Redesigning a nanobody against a bacterial SH3b domain

The target was an SH3b domain-containing protein from Streptomycetaceae, possibly just one domain of it. The site lay across several strands and their neighboring loops.

Target sequence: MNCNWDPNRGTTGVSIVTTKSIKLRYGPAAGCGFIGLSDMSVPTQLWAVCKYRNPDSGNTWYYVDPDESTWRKGWIYSGNVKVGSGTIPNC

Starting nanobody: QVQLQESGGGLVEAGGSLRLSCLGSGLVDRINWVGWFRQAPGKEREFVASILTLVGSTNYADSVKGRFTISRDNAKNTVYLQMSSLKPEDTAVYYCAGQVGPGLFVWGQGTQVTVSS

Predicted structure:
């Protein structure tokens, strides 16, 4: 379980919108810790960077750009979002 | 590339209604956030309403809540602003904008709305 993974890829123009109040995580697994102190509101628009299928759980995770000068990129579970049109590359 | 074109502006009496349209072309299916802004002469452009079309969530400036409704017809790639109970202070050029990436917006050319008292 890699809970310290920051892919070095450019941000796409694919929108990812939260559907549950949640924080971004430091890695692509439910056991990874949350970034920051407060949940993102619903809805919050994020921008996709890349995607990863966790082979242990079978779950898909997105590395996302919050488009906020004070917030870092982080990981969000696909079940907590809706994803816009476009191609999201694998990490 | 995405292009936006407003239409539906005009002259209307106070208390009247107008429906503005923002027609998208090009890769418009990628635009999730669409907003309406307005600018009166000598004033800064101000936010009016927005929609996140992926989830249907809307947001309105306080000055237009209860009077204006933003909506989208995905089949027509068009976002609408239904304006009702218009007041002279709603007189402005109305612009639509679509967000195409982080901090990246495309703008229409604007449509004039004039509300006579």
């Amino acid at each position: 379980m890699n809970c310290n993974w920051d892919p070095n890829r450019g941000t796409t123009g694919v929108s990812i919108v939260t559907t549950k109040s949640i924080k971004l995580r430091y890695g692509p697994a439910a056991g990874c810790g949350f970034i920051g102190l407060s949940d993102m509101s619903v809805p919050t628009q994020l921008w996709a960077v890349c995607k990863y299928r966790n082979p242990d759980s079978g779950n898909t995770w997105y590395y996302v750009d919050p488009d906020e000068s004070t917030w870092r990129k982080g990981w969000i579970y696909s079940g907590n979002v809706k994803v816009g049109s476009g191609t999201i590359p694998n990490c | 590339q995405v292009q936006l074109q407003e239409s539906g502006g005009g002259l209307v009496e106070a208390g009247g209604s107008l429906r503005l349209s923002c027609l998208g072309s090009g890769l418009v299916d990628r635009i999730n956030w669409v907003g309406w802004f307005r600018q009166a002469p000598g004033k800064e452009r101000e936010f009016v309403a927005s929609i996140l079309t992926l989830v249907g969530s809307t947001n309105y400036a306080d000055s237009v809540k209860g009077r204006f409704t933003i909506s989208r017809d995905n089949a027509k790639n068009t976002v609408y602003l239904q304006m009702s109970s218009l007041k002279p202070e709603d007189t402005a050029v109305y612009y639509c904008a679509g967000q195409v990436g982080p901090g990246l917006f495309v703008w229409g050319q604007g449509t004039q709305v004039t509300v006579s008292s």

All structures and binding effects here were computed, and none has been tested by experiment. Residues are numbered sequentially along each chain, without an antibody numbering scheme.

Initially, the nanobody's CDR1 loop reached target S15 and Q45, CDR2 covered the area around target V17 and P43, and CDR3 lay by target W47 and D67. Each round modified the best design so far, called the parent.

Round 1 tried R30Q+V55Q+P102Y. R30 grazed target G13 and S85, V55 rested on target V17 and P43, and P102 lay against target T11, W47 and D67. Predicted affinity was much lower. The variant could not be placed reliably, though losing two compact nonpolar side chains may have spoiled the fit.

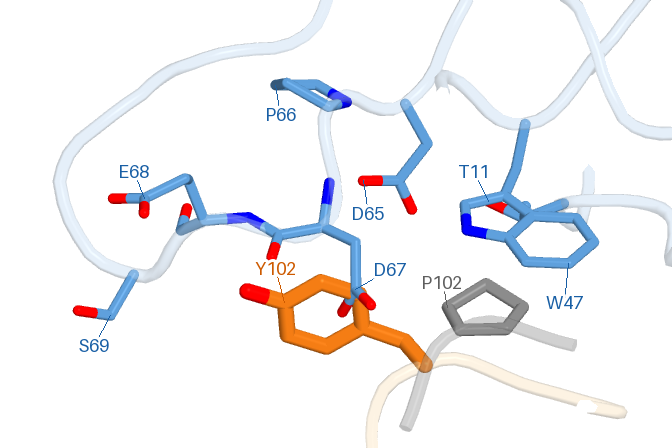
P102Y overlaid on the parent's pose near target T11, W47 and D67, with the old side chain gray, the new one orange and target residues blue. These views use one predicted model apiece and draw its polar contacts as dashes; only those that persist from model to model count as bonds in the text.

Round 2 made L52H+G103N. L52 contacted target P43 and Q45, while the G103 backbone hydrogen-bonded to target D67. The pair was predicted to weaken binding greatly. No dependable pose emerged, but polar histidine may suit the target's proline ring less well than leucine.

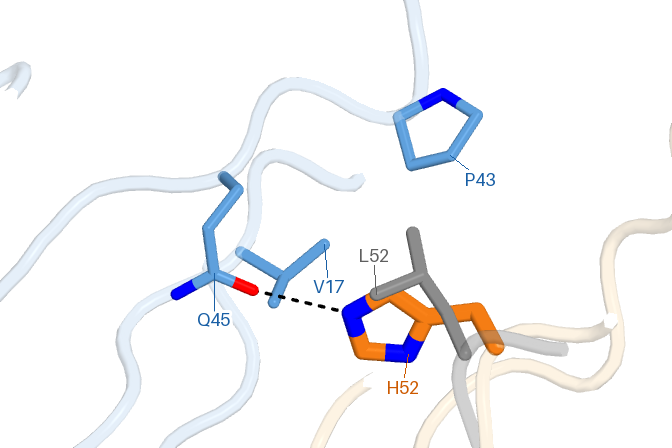
L52H beside target V17, P43 and Q45.

Round 3 combined D29S+W33R+G103K. D29 and W33 only brushed target S85 and Q45, respectively, and G103 had its backbone bond to target D67. Predicted affinity was higher, and this became the parent. S29 and R33 stayed peripheral, while K103 kept the backbone bond, lay against D67 and formed a salt bridge with it. Binder N32 gained a hydrogen bond to the target G13 backbone and contact with W47, while binder Q99 lost its bond to target Q45. The new charge pair is a plausible contributor, although no substitution was tested alone.

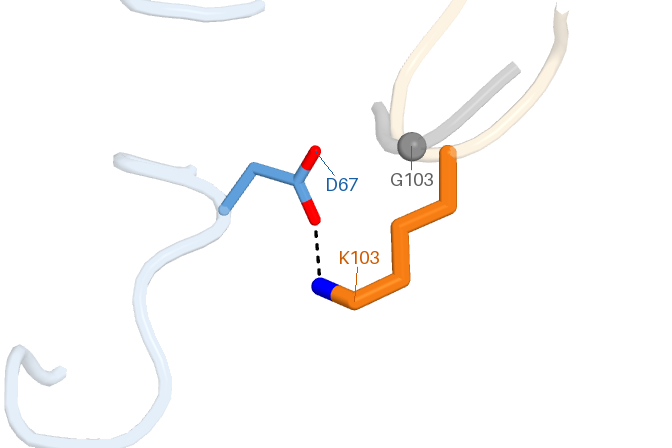
G103K beside target D67.

Round 4 introduced L52G+L54M+S57N. L52 and S57 leaned on target P43, and L54 nestled among target V17, K82, V83 and G84. By the model, this variant was far less likely to bind. Its contacts were uncertain, but glycine would remove a side chain from the hydrophobic patch.

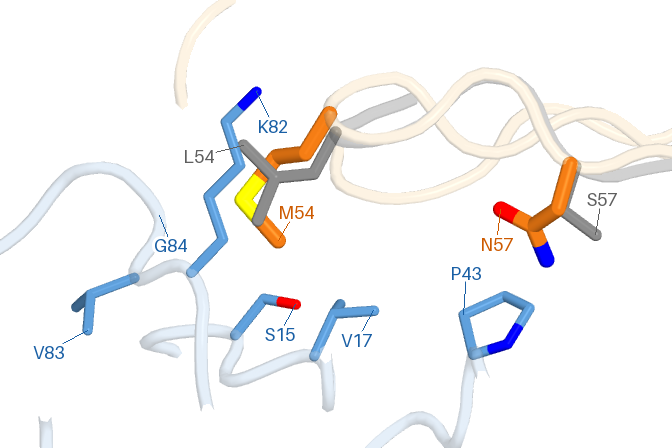
L54M and S57N with target V17, P43 and V83.

Round 5 tested P102S+K103R, changing the proline against target T11, W47 and D67 and the lysine paired with D67. The result was expected to be a much weaker binder. With no trustworthy pose, the cause was unclear. Arginine kept the positive charge, so proline's rigidity or lysine's shape may also matter.

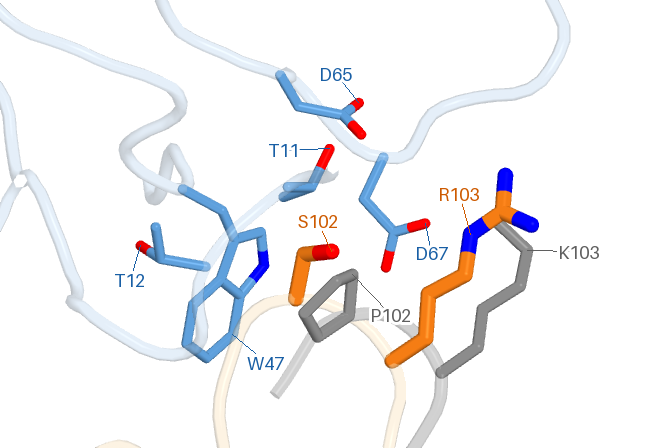
P102S and K103R overlaid on the parent's pose near target T11, W47 and D67.

Round 6 made L52F+L54M+G101D. The leucines covered the target patch around P43 and V17, and G101 skimmed target G13 and W47. These substitutions were predicted to diminish binding sharply. The model found no convincing arrangement. Reshaped hydrophobic side chains might fit poorly, as might a charge in place of glycine.

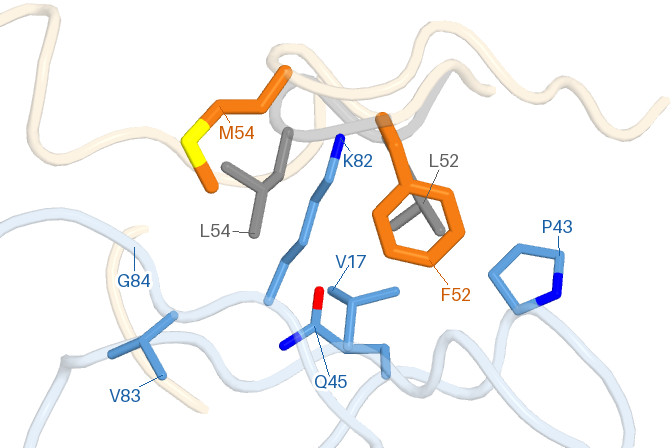
L52F and L54M overlaid on the parent's pose near target V17, P43 and V83.

Round 7 applied L52A+L54N to the same leucines, one on target P43 and the other among target V17, K82, V83 and G84. Predicted affinity was far lower. New contacts could not be assigned, but shortening one leucine and making the other polar probably sacrificed hydrophobic packing.

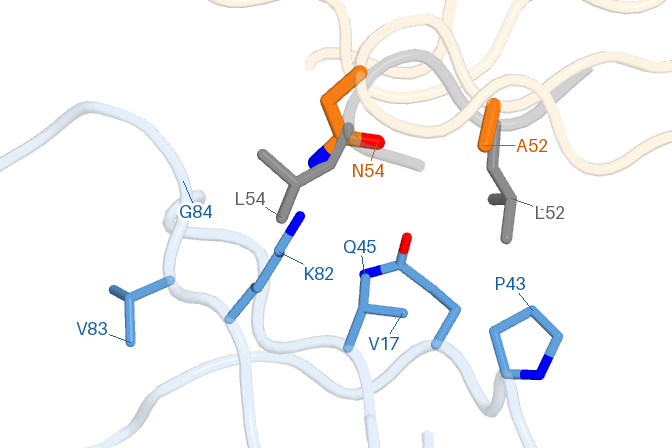
L52A and L54N overlaid on the parent's pose near target V17, P43 and V83.

Round 8 tried R33N+K103P. R33 lightly touched target Q45, and K103 held target D67. The variant was much less likely to bind, by the model, and its placement was unresolved. Proline lacks both lysine's charge and a backbone NH, which could undo the D67 interactions.

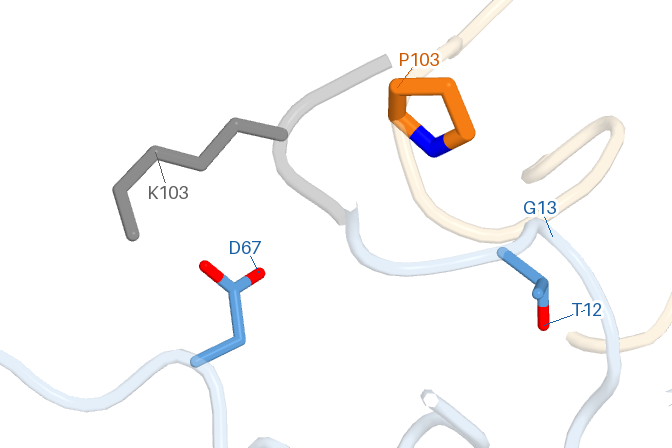
K103P overlaid on the parent's pose near target T12, G13 and D67.

Round 9 introduced N32D+V55L. N32 bonded to the target G13 backbone and contacted S15 and W47, while V55 sat on target V17 and P43. Binding was predicted to weaken greatly. No reliable structure showed why, though a partly buried charge or a crowded leucine could be responsible.

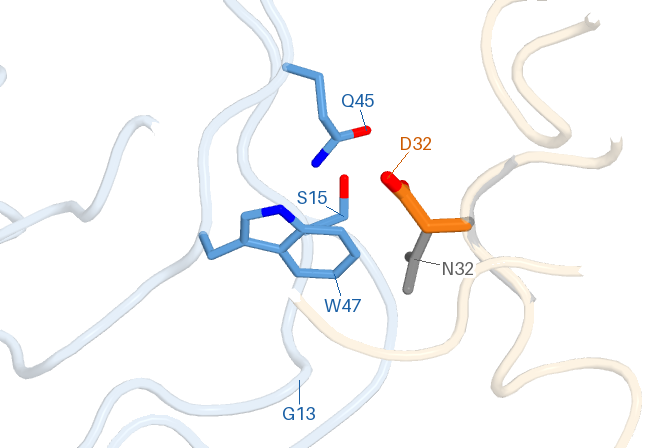
N32D overlaid on the parent's pose near target G13, S15, Q45 and W47.

Round 10 made N32S+V34M, changing that same asparagine by target G13, S15 and W47, and a valine with no consistent target contact. The pair was predicted to boost binding greatly and was carried forward. S32 traded the old contacts for a hydrogen bond to target Q45, binder Q99 regained its own bond to Q45, and binder P102 lost contact with target T11. The smaller serine may let both loops engage Q45's amide. M34 made no lasting target contact but could have helped indirectly.

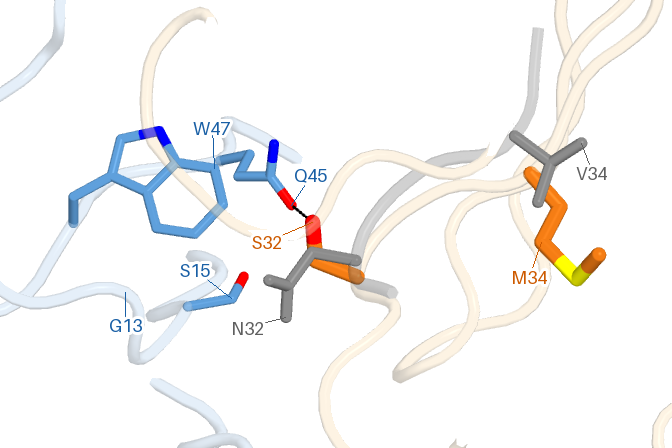
N32S and V34M with target G13, S15, Q45 and W47.

Round 11 tested S29N+Q99T. S29 grazed target S85, while Q99 bonded to target Q45 and lay against W47. Predicted affinity was lower. N29 stayed peripheral and binder P102 touched target T11 again. T99 kept the W47 contact but lost the Q45 bond, suggesting that threonine was too short to reach.

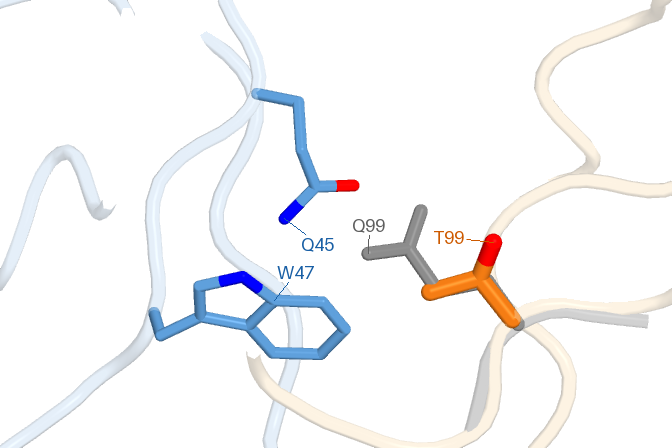
Q99T beside target Q45 and W47.

Round 12 combined S32R+R33W+P102A. S32 bonded to target Q45, R33 brushed it, and P102 rested on target W47 and D67. This was expected to be a far weaker binder. Its pose was uncertain, but bulk in CDR1 or loss of the proline ring may have disturbed the fit.

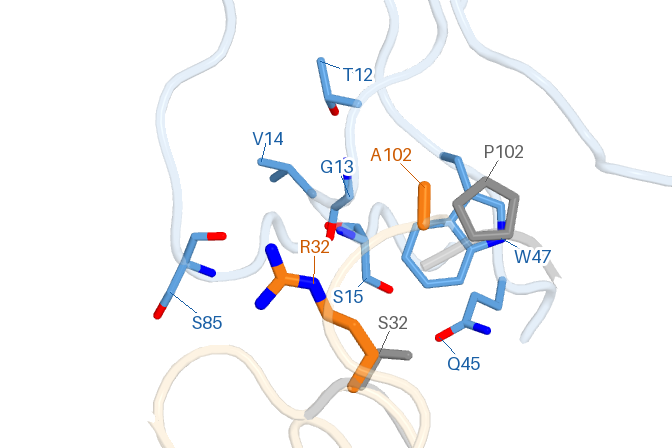
S32R and P102A overlaid on the parent's pose near target S15, Q45 and W47.

Round 13 made R33W+K103G, restoring the starting residues at the light contact with target Q45 and the salt bridge with target D67. Predicted affinity was much lower. W33 had no stable contact, and G103 kept only its backbone bond to D67. This supports a role for lysine's side chain, though position 33 again changed alongside it.

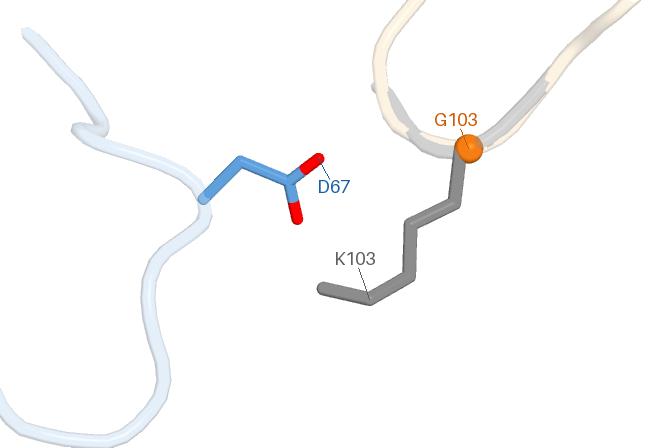
K103G beside target D67.

Round 14 tried L54N+S57V. L54 contacted target V17, V83 and G84, and S57 met target P43. The pair was predicted to diminish binding severely. No credible pose resulted, but as in round 7, a polar amide probably suited the target's valines poorly.

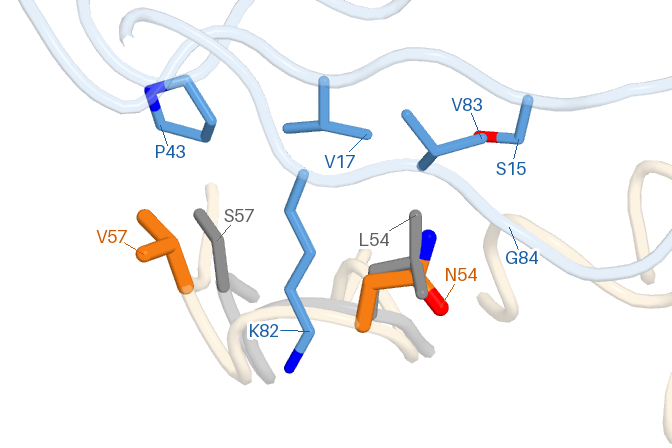
L54N and S57V with target V17, P43 and V83.

Round 15 introduced S32V+Q99F+G101V. S32 and Q99 both bonded to target Q45, Q99 also touched target W47, and G101 skimmed target G13 and W47. By the model, binding became far less likely. The geometry was unresolved, but neither valine nor phenylalanine can supply those side-chain hydrogen bonds.

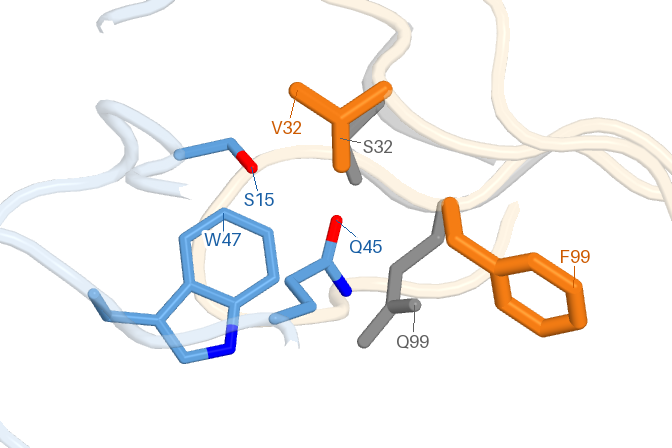
S32V and Q99F overlaid on the parent's pose near target S15, Q45 and W47.

Round 16 tested S32N+V100N. S32 had its bond to target Q45, and V100 grazed target G13 and W47. Predicted affinity was far lower, and the variant could not be positioned with confidence. Earlier parents had docked with N32, so the reversion may not be the whole explanation.

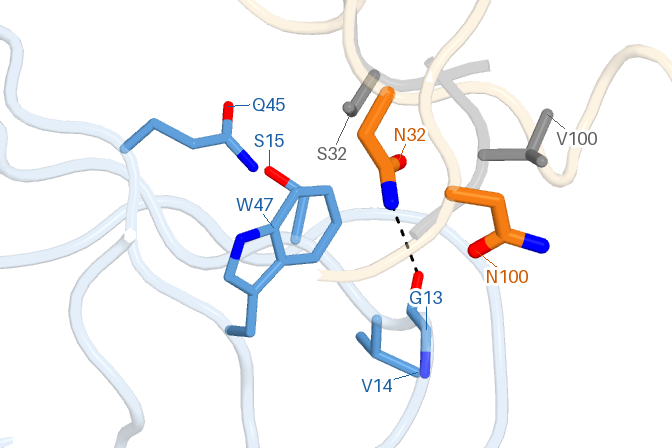
S32N and V100N with target G13, Q45 and W47.

The best design came from round 10 and carried D29S+N32S+W33R+V34M+G103K. It was expected to be a much stronger binder than the starting nanobody, with moderate confidence in its modeled interface.

Final sequence: QVQLQESGGGLVEAGGSLRLSCLGSGLVSRISRMGWFRQAPGKEREFVASILTLVGSTNYADSVKGRFTISRDNAKNTVYLQMSSLKPEDTAVYYCAGQVGPKLFVWGQGTQVTVSS

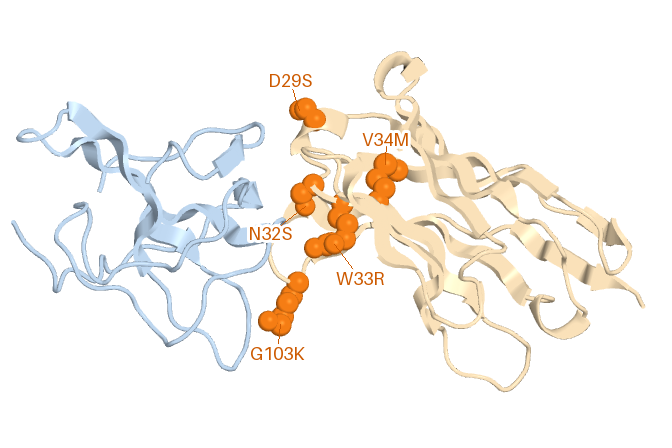
The final complex, with the target pale blue, the binder pale orange and side chains that differ from the start as orange spheres.

Substitutions always came in groups, so preferences at single positions remain inferences. The predictions favor aliphatic side chains at binder L52, L54 and V55 over target V17, P43 and V83, with a small S57 alongside. They favor two hydrogen-bond partners for target Q45, a short serine at binder position 32 and a longer glutamine at 99. They also favor binder P102 against target W47 and a lysine at 103 to pair with target D67. The combinations to avoid, by the model, are those that reshape the CDR2 leucines or make them polar, put charge or bulk at 32, remove Q45's partners, or replace the CDR3 proline or lysine.